# Fitting a Nanobody Around a Tyrosine on a TetR Domain

A tyrosine on one of the target's helices sits where all three binding loops of a nanobody meet. It offers an aromatic ring to lean on and a hydroxyl for hydrogen bonding, with more tyrosines, several arginines and a proline-rich loop nearby. The target is a tetracycline repressor TetR C-terminal domain-containing protein from Pseudonocardiaceae.

Nothing here was made or tested: structures and binding outcomes are all computed.

Target sequence: MKPGSDPVSPELREGIALLAAYLLSSGRRLLEETPGYALYRLLEGARRALELLETAGEATPDLVAVRSQLDGVVFGPPADRDFATLLDNLCAGLVTALTQPDTAAEPAP

Starting nanobody: QVQLVESGGGLVQAGGSLRLSCAASGRTDGTFAMGWFRQAPGKEREFVAVVGLQLGSTDYAHSVKGRFTISRDNAKNTVYLQMNSLKPEDTAVYYCAVKRFRDGDFTWEYWGQGTQVTVSS

This is the structural model for those sequences.
Amino acid sequence: MKPGSDPVSPELREGIALLAAYLLSSGRRLLEETPGYALYRLLEGARRALELLETAGEATPDLVAVRSQLDGVVFGPPADRDFATLLDNLCAGLVTALTQPDTAAEPAP
Amino acid sequence: QVQLVESGGGLVQAGGSLRLSCAASGRTDGTFAMGWFRQAPGKEREFVAVVGLQLGSTDYAHSVKGRFTISRDNAKNTVYLQMNSLKPEDTAVYYCAVKRFRDGDFTWEYWGQGTQVTVSS
Repeated sequence: MKPGSDPVSPELREGIALLAAYLLSSGRRLLEETPGYALYRLLEGARRALELLETAGEATPDLVAVRSQLDGVVFGPPADRDFATLLDNLCAGLVTALTQPDTAAEPAP
Repeated sequence: QVQLVESGGGLVQAGGSLRLSCAASGRTDGTFAMGWFRQAPGKEREFVAVVGLQLGSTDYAHSVKGRFTISRDNAKNTVYLQMNSLKPEDTAVYYCAVKRFRDGDFTWEYWGQGTQVTVSS
């Protein structure tokens, strides 16, 4: 057994499988939906992926910030948004988060 | 809870016009779209029109395309249904509804009490 080599927890493994199922079922639904539905289904998929990292204790504060922004779009009140700009900013936020020094996510106040 | 109040219904001659309004109040979190359904006596409730609250996209039942126009005012949490070239077949109670995105899926969740539209020939 090699030191530092931990298996993926059963909870994380299940979470990833459920995310895959969500994405597959979303693709099936999109065959019958107008394009606006696709945007929200993809935003929710991204939100769930980042939530899995948080649940596993692997999310940095910058990753939590991206997930929090996704919460605001998916669960928040309607707002007039430039979604092209929003998506570009979210992607840039992920790039920034992936290049930051690793820091444990801080608990909510 | 979202509360929906329809207004603008009434009696109108065939070929005439009406404009329905639906004001939403309460918690609007997670609201994806608002729309209109109608129900004539003895028939099932049917879809009429929908407008997306974020992207502004619209869709219509085939029977009303070209005659009805749905629009929104997000600042007032209100949607409108402009109904032109009305026919006796448009006679129904018109219901406003909210479509929410929740737990990865879309559902029509909140419904108004309805407003009567009567088109006489």

Numbering runs sequentially along each chain, without an antibody scheme, making that central tyrosine the target's Tyr40. Every mutation is in the nanobody, whose binding loops are CDR1, CDR2 and CDR3. Each step mutates the reference, meaning the best design so far.

## Step 1: Isoleucine in place of Gly104, methionine in place of Phe106

Is any binding benefit predicted from this CDR3 pair?

Result: None. It is a large predicted liability.

In the reference, Gly104's backbone hydrogen-bonds to target Arg41, and Phe106 rests against target Tyr37, Tyr40 and Arg41. The variant has no reliable docked structure. Stiffening the backbone or removing the ring could be responsible.

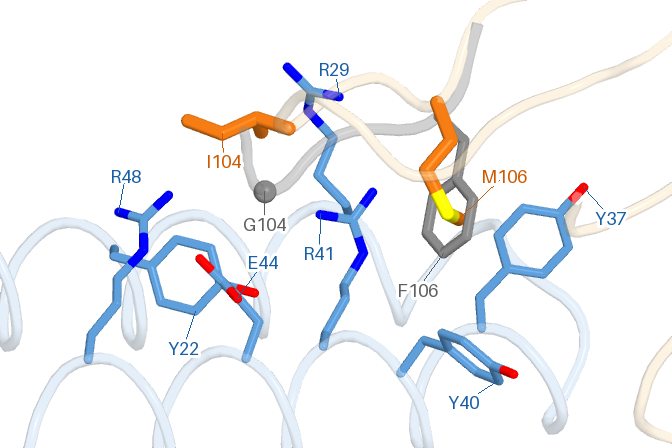
Ile104 and Met106 overlaid on the earlier pose near target Tyr37, Tyr40 and Arg41, with old side chains gray, new ones orange and target residues blue. Here and below, any dashes link polar atoms that lie close in one sampled model; the text follows the consensus of the predictions, so the two can differ.

## Step 2: Proline in place of Asp29, valine in place of Phe101

Is this variant expected to bind less well than the reference?

Result: Yes, the prediction is much weaker binding.

Asp29 in CDR1 only grazes the target, whereas Phe101 in CDR3 lies against target Tyr40, Glu44 and Val74. The variant cannot be placed with confidence. Valine may be too short to fill that space, and proline may distort CDR1.

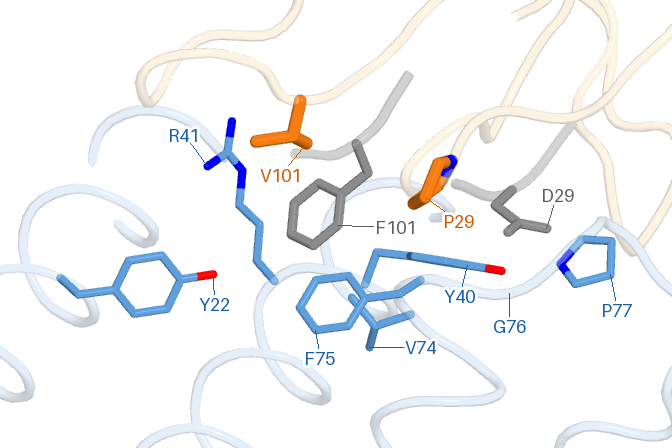
Val101 and Pro29 overlaid on the earlier pose near target Tyr40, Val74 and Gly76.

## Step 3: Glutamate in place of Gln54, glutamine in place of Lys99

Are these mutations worth making?

Result: Probably, yes. A large gain in binding is predicted, and this becomes the reference.

In CDR2, Gln54's hydrogen bond to target Arg81 becomes a salt bridge from Glu54, while the bonds to target Tyr40 and the Ala79 backbone survive. In CDR3, Gln99 hydrogen-bonds to and leans on target Tyr37, just as lysine did. Both mutations make the nanobody more negative, which plausibly suits an arginine-rich site.

Elsewhere, framework Lys76 pairs with target Asp80 as Asn74 lets go of it, and Gly104's backbone bond moves from target Arg41 to Tyr22.

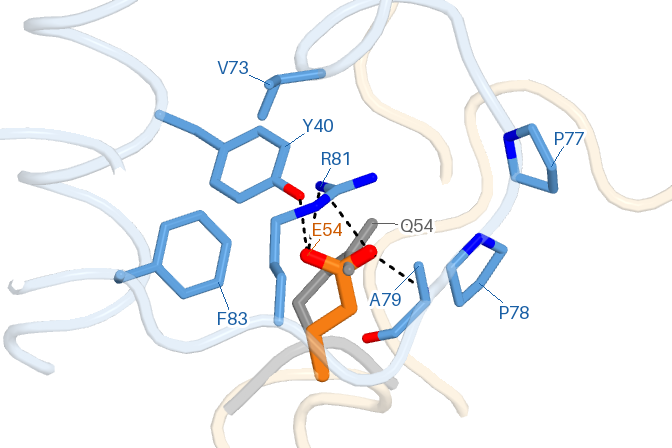
Glutamate in place of Gln54, with target Tyr40, Ala79 and Arg81.

## Step 4: Leucine in place of Gly52, methionine in place of Leu55, isoleucine in place of Ser57

Is this CDR2 variant a tighter or looser binder in the model?

Result: Tighter, by prediction. All three mutations carry forward.

Gly52 had no steady contact, but Leu52 reaches target Gly36 and Tyr37. Met55 keeps leucine's contacts with target Gly36, Leu39 and Phe83 and adds Tyr40. Ile57, like serine, hardly meets the target. Nearby, the nanobody's Asp59 gains a hydrogen bond to target Thr34, while Phe32 gives up target Gly36. Fuller hydrophobic packing is a likely explanation.

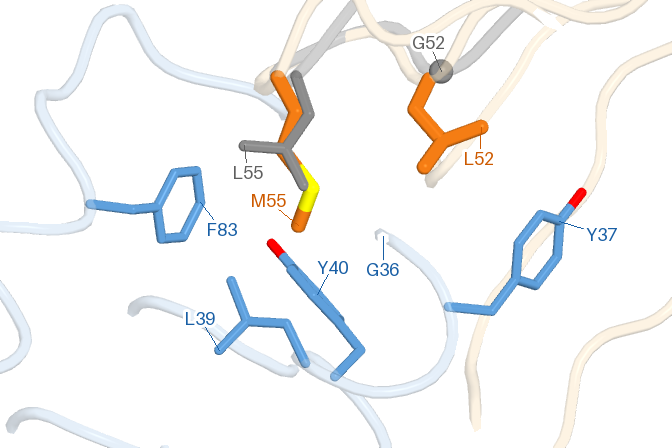
Met55 and Leu52 with target Gly36, Tyr37, Leu39, Tyr40 and Phe83.

## Step 5: Isoleucine in place of Ala33, leucine in place of Asp59

Does the model see any binding benefit here?

Result: No, it predicts a heavy loss.

Ala33 in CDR1 just brushes target Tyr37, and Asp59 in CDR2 hydrogen-bonds to target Thr34. Leucine's side chain cannot make that bond, and isoleucine may crowd its neighbors. With no dependable pose, both remain guesses.

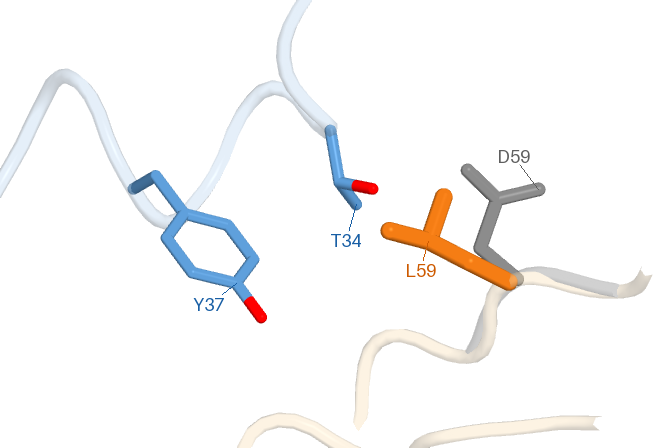
Leucine in place of Asp59, overlaid on the earlier pose near target Thr34 and Tyr37.

## Step 6: Leucine in place of Ile57, glutamine in place of Gly104

Should we expect weaker binding than the reference?

Result: Yes, far weaker in the model.

Position 57 stays peripheral. Gln104 trades glycine's backbone bond to target Tyr22 for packing there and a hydrogen bond to target Arg48. However, Phe101 loses target Tyr40, and Asp103 loses its backbone bond to target Arg48. The new side chain may unsettle the rest of CDR3.

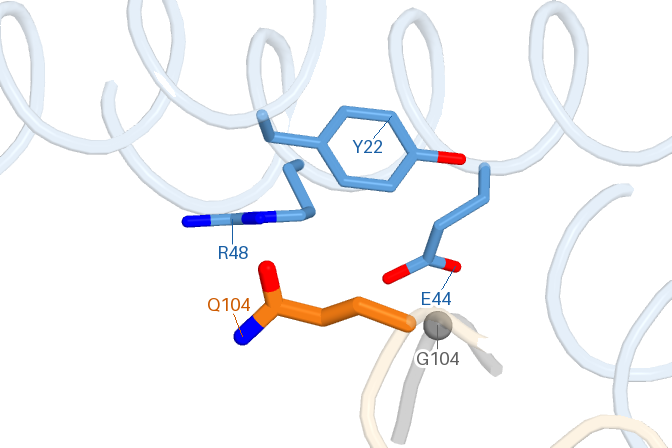
Glutamine in place of Gly104, with target Tyr22, Glu44 and Arg48.

## Step 7: Tryptophan in place of Thr31, aspartate in place of Glu109

Is this pair worth trying?

Result: Probably. Predicted binding improves, and both mutations join the reference.

Trp31 in CDR1 rests on target Pro78, as threonine did. Aromatic rings stack well on proline, so the broader surface may help, though its effect is not isolated. Position 109 in CDR3 has no steady contact either way, and framework Lys76 loses its contacts with target Pro78 and Asp80.

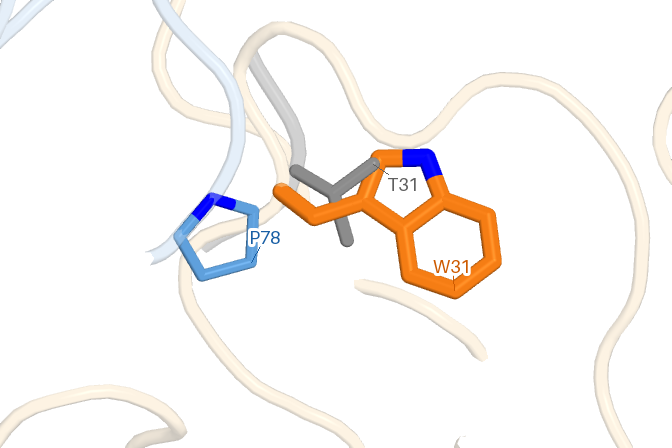
Tryptophan in place of Thr31, with target Pro78.

## Step 8: Leucine in place of Phe32, isoleucine in place of Val50, tyrosine in place of Gln99

Does the model make this a tighter or looser binder?

Result: Much looser, it predicts.

All three positions, one from each loop, face target Tyr37. Phe32 lies against it and target Tyr40, Val50 grazes it, and Gln99 hydrogen-bonds to it. No convincing complex emerges, perhaps because reshaping so much around one ring spoils the fit.

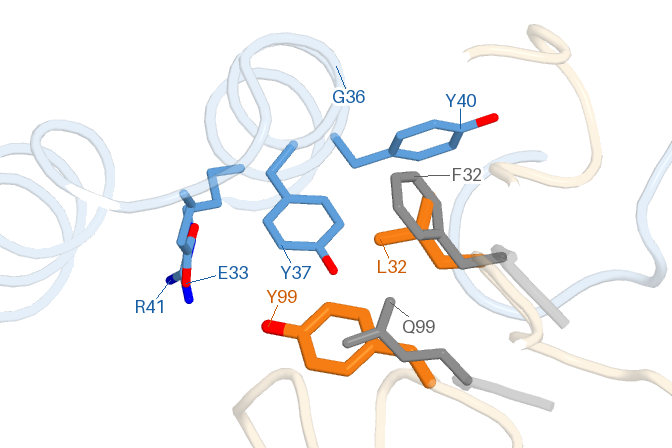
Tyr99 and Leu32 with target Tyr37, Tyr40 and Arg41.

## Step 9: Glutamate in place of Phe32, serine in place of Gly104

Is there a predicted benefit from these polar side chains?

Result: None. They are a major liability in the model.

The variant's position on the target is uncertain. Glutamate puts a charge where Phe32 met target Tyr37 and Tyr40, and even serine may restrict the backbone that Gly104 presents to target Tyr22.

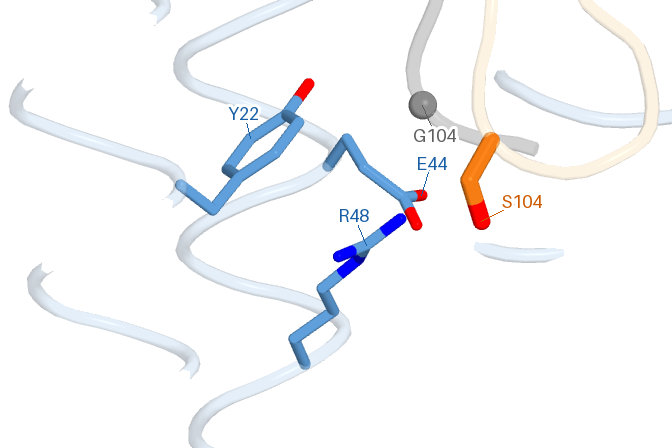
Serine in place of Gly104, overlaid on the earlier pose near target Tyr22 and Arg48.

## Step 10: Valine in place of Asp29, glutamate in place of Asp103

Is this variant predicted to bind less well?

Result: Yes, its modelled binding falls below the reference.

Val29 skims target Phe75, Gly76 and Pro77 much as aspartate did. Glu103 makes a backbone bond to target Arg48, which Asp103 only grazes in the reference. But the nanobody's Gly30 loses its backbone bond to target Phe75, a cost that may outweigh the gain.

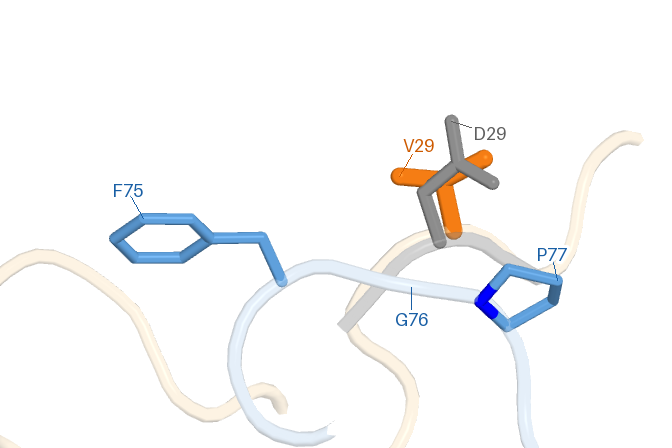
Valine in place of Asp29, with target Phe75, Gly76 and Pro77.

## Step 11: Serine in place of Phe32, tyrosine in place of Leu53

Would these mutations be worthwhile?

Result: Probably not; binding is predicted to fall sharply.

Phe32 covered target Tyr37 and Tyr40, and Leu53 in CDR2 touched target Pro78. Neither replacement holds a steady contact. Glu54 also loses target Tyr40 and Pro78, and Met55 loses target Phe83, suggesting that CDR2 is no longer well seated.

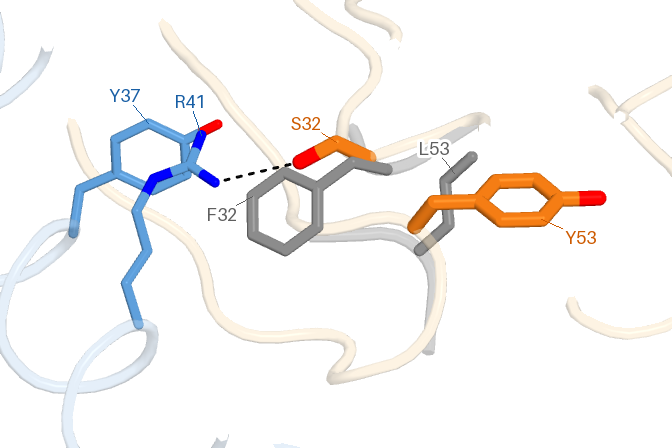
Ser32 and Tyr53 with target Tyr37 and Arg41, the old binder overlaid on the new pose.

## Step 12: Serine in place of Asp29, phenylalanine in place of Leu53

Is predicted binding tighter or looser than the reference?

Result: Looser in the model, by a wide margin.

Ser29 remains marginal, Phe53 keeps leucine's contact with target Pro78, and Glu54 adds packing on target Ala79. These contacts do not explain the drop.

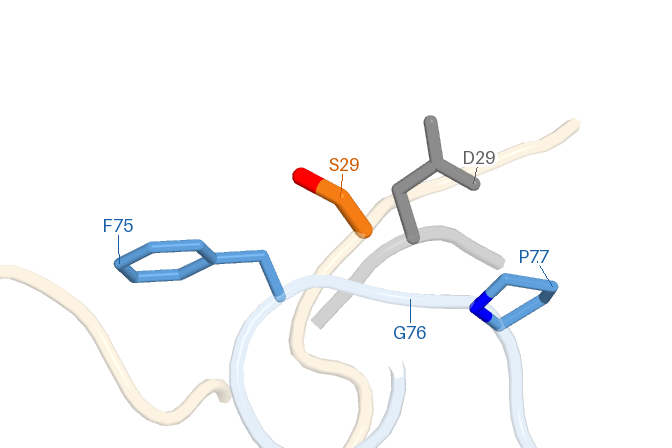
Serine in place of Asp29, with target Phe75, Gly76 and Pro77.

## Step 13: Asparagine in place of Asp59, proline in place of Gly104

Any expected binding benefit from this pair?

Result: No, a steep loss is predicted.

Asparagine removes the charge from the residue that bonds to target Thr34. Proline locks the backbone and removes its NH where Gly104 bonds to target Tyr22. Either could matter, but the model offers no trustworthy pose to inspect.

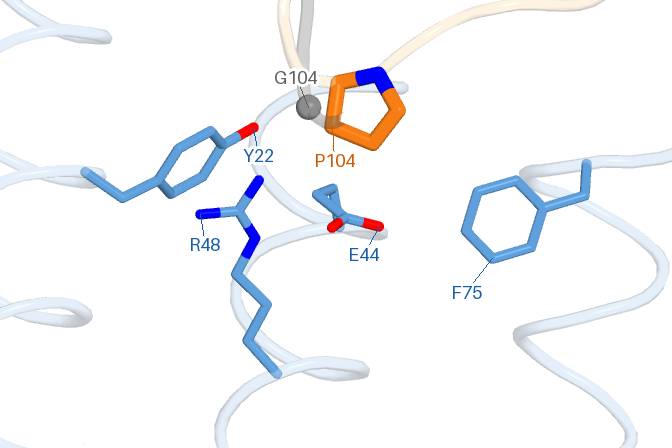
Proline in place of Gly104, with target Tyr22, Glu44 and Arg48.

## Step 14: Phenylalanine in place of Asp29, methionine in place of Phe101

Does this variant bind less well in the model?

Result: Yes, weaker binding is predicted.

Phe29 settles against target Gly76 and Pro77, which aspartate only brushed. Met101 retains target Tyr40, Glu44 and Val74. The contacts leave the loss unexplained, though a flexible chain may fill this space less well than a flat ring.

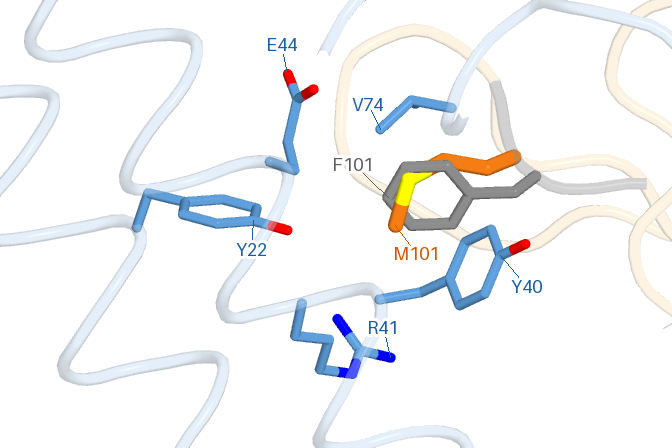
Methionine in place of Phe101, with target Tyr40, Glu44 and Val74.

## Step 15: Isoleucine in place of Thr28, proline in place of Leu52

Is this combination worth it?

Result: Probably not; binding is expected to decline.

Position 28 in CDR1 stays at the fringe, near target Pro77 and Pro78. Pro52 gives up leucine's packing on target Gly36 and Tyr37, and Asp59 loses its bond to target Thr34. New contacts from Phe32 to target Gly36 and from Phe101 to target Arg41 apparently do not compensate.

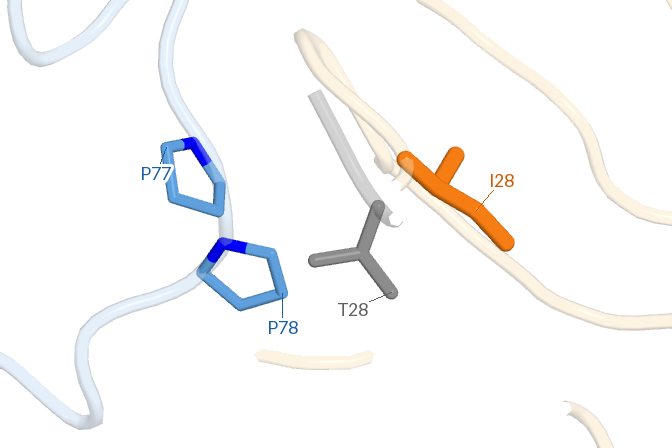
Isoleucine in place of Thr28, with target Pro77 and Pro78.

## Step 16: Serine in place of Thr58, tyrosine in place of Phe101

Should this variant be a tighter or looser binder?

Result: Far looser, according to the prediction.

Position 58 in CDR2 makes no steady contact before or after. Tyr101 keeps phenylalanine's partners, reaches target Phe75 and hydrogen-bonds to target Glu44. Yet Gly104 loses its bond to target Tyr22, so accommodating the hydroxyl may displace CDR3.

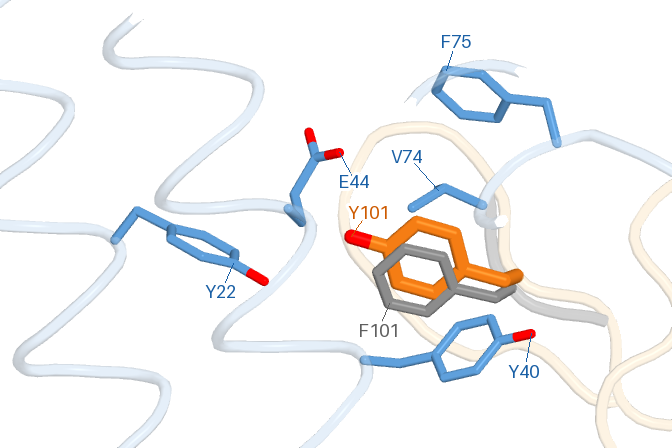
Tyrosine in place of Phe101, with target Tyr22, Tyr40, Glu44 and Phe75.

## Step 17: Lysine in place of Glu54, alanine in place of Phe106

Do these mutations bring a predicted benefit?

Result: None. The modelled penalty is large.

Lysine puts a positive charge where Glu54 paired with target Arg81. Alanine removes the ring that lay against target Tyr37, Tyr40 and Arg41. Either could explain why the variant finds no settled pose.

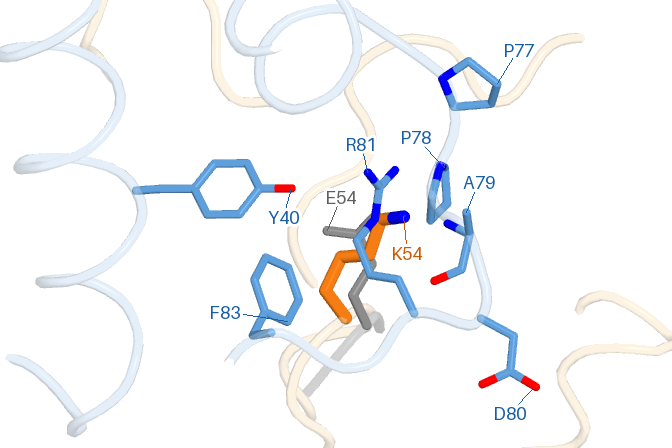
Lysine in place of Glu54, overlaid on the earlier pose near target Tyr40 and Arg81.

## The final design

The best design comes from step 7 and carries Trp31, Leu52, Glu54, Met55, Ile57, Gln99 and Asp109. It is predicted to bind far better than the starting nanobody, with a confidently modelled interface.

Final sequence: QVQLVESGGGLVQAGGSLRLSCAASGRTDGWFAMGWFRQAPGKEREFVAVVLLEMGITDYAHSVKGRFTISRDNAKNTVYLQMNSLKPEDTAVYYCAVQRFRDGDFTWDYWGQGTQVTVSS

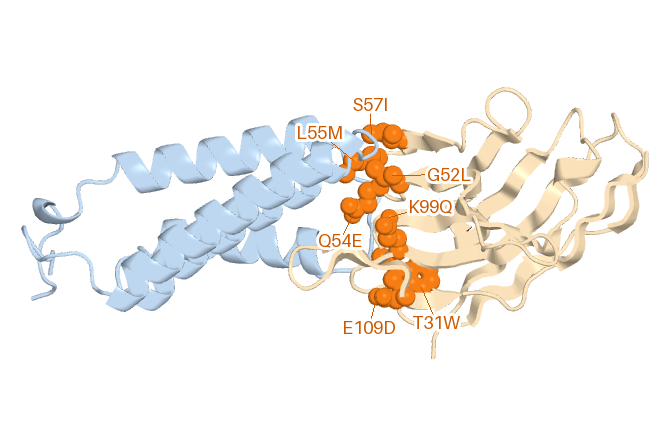
The whole final complex, target pale blue and nanobody pale orange, with side chains that differ from the start as orange spheres.

## What this target wants from a binder

Mutations always came in groups, so preferences at single positions are inferences.

The predictions favor hydrophobic cover around target Tyr37 and Tyr40, supplied by the nanobody's Phe32, Phe101, Phe106, Leu52 and Met55. Its Trp31 and Leu53 give target Pro78 a similar surface.

Around that core, they favor acidic and polar partners: Glu54 for target Arg81, Asp105 for target Arg29 and Arg41, Asp59 for target Thr34, and neutral Gln99 for target Tyr37. The nanobody's Gly30 and Gly104 contribute backbone bonds, the first to target Phe75 and Gly76, the second to target Tyr22.

The predictions argue against replacing the three interface phenylalanines, giving position 104 a side chain, or putting a positive charge at 54. Variants with an aromatic ring at 53, proline at 52, or a replacement for Asp29 or Asp59 also fared worse. Above all, they favor new contacts that leave the neighboring loop interactions largely in place.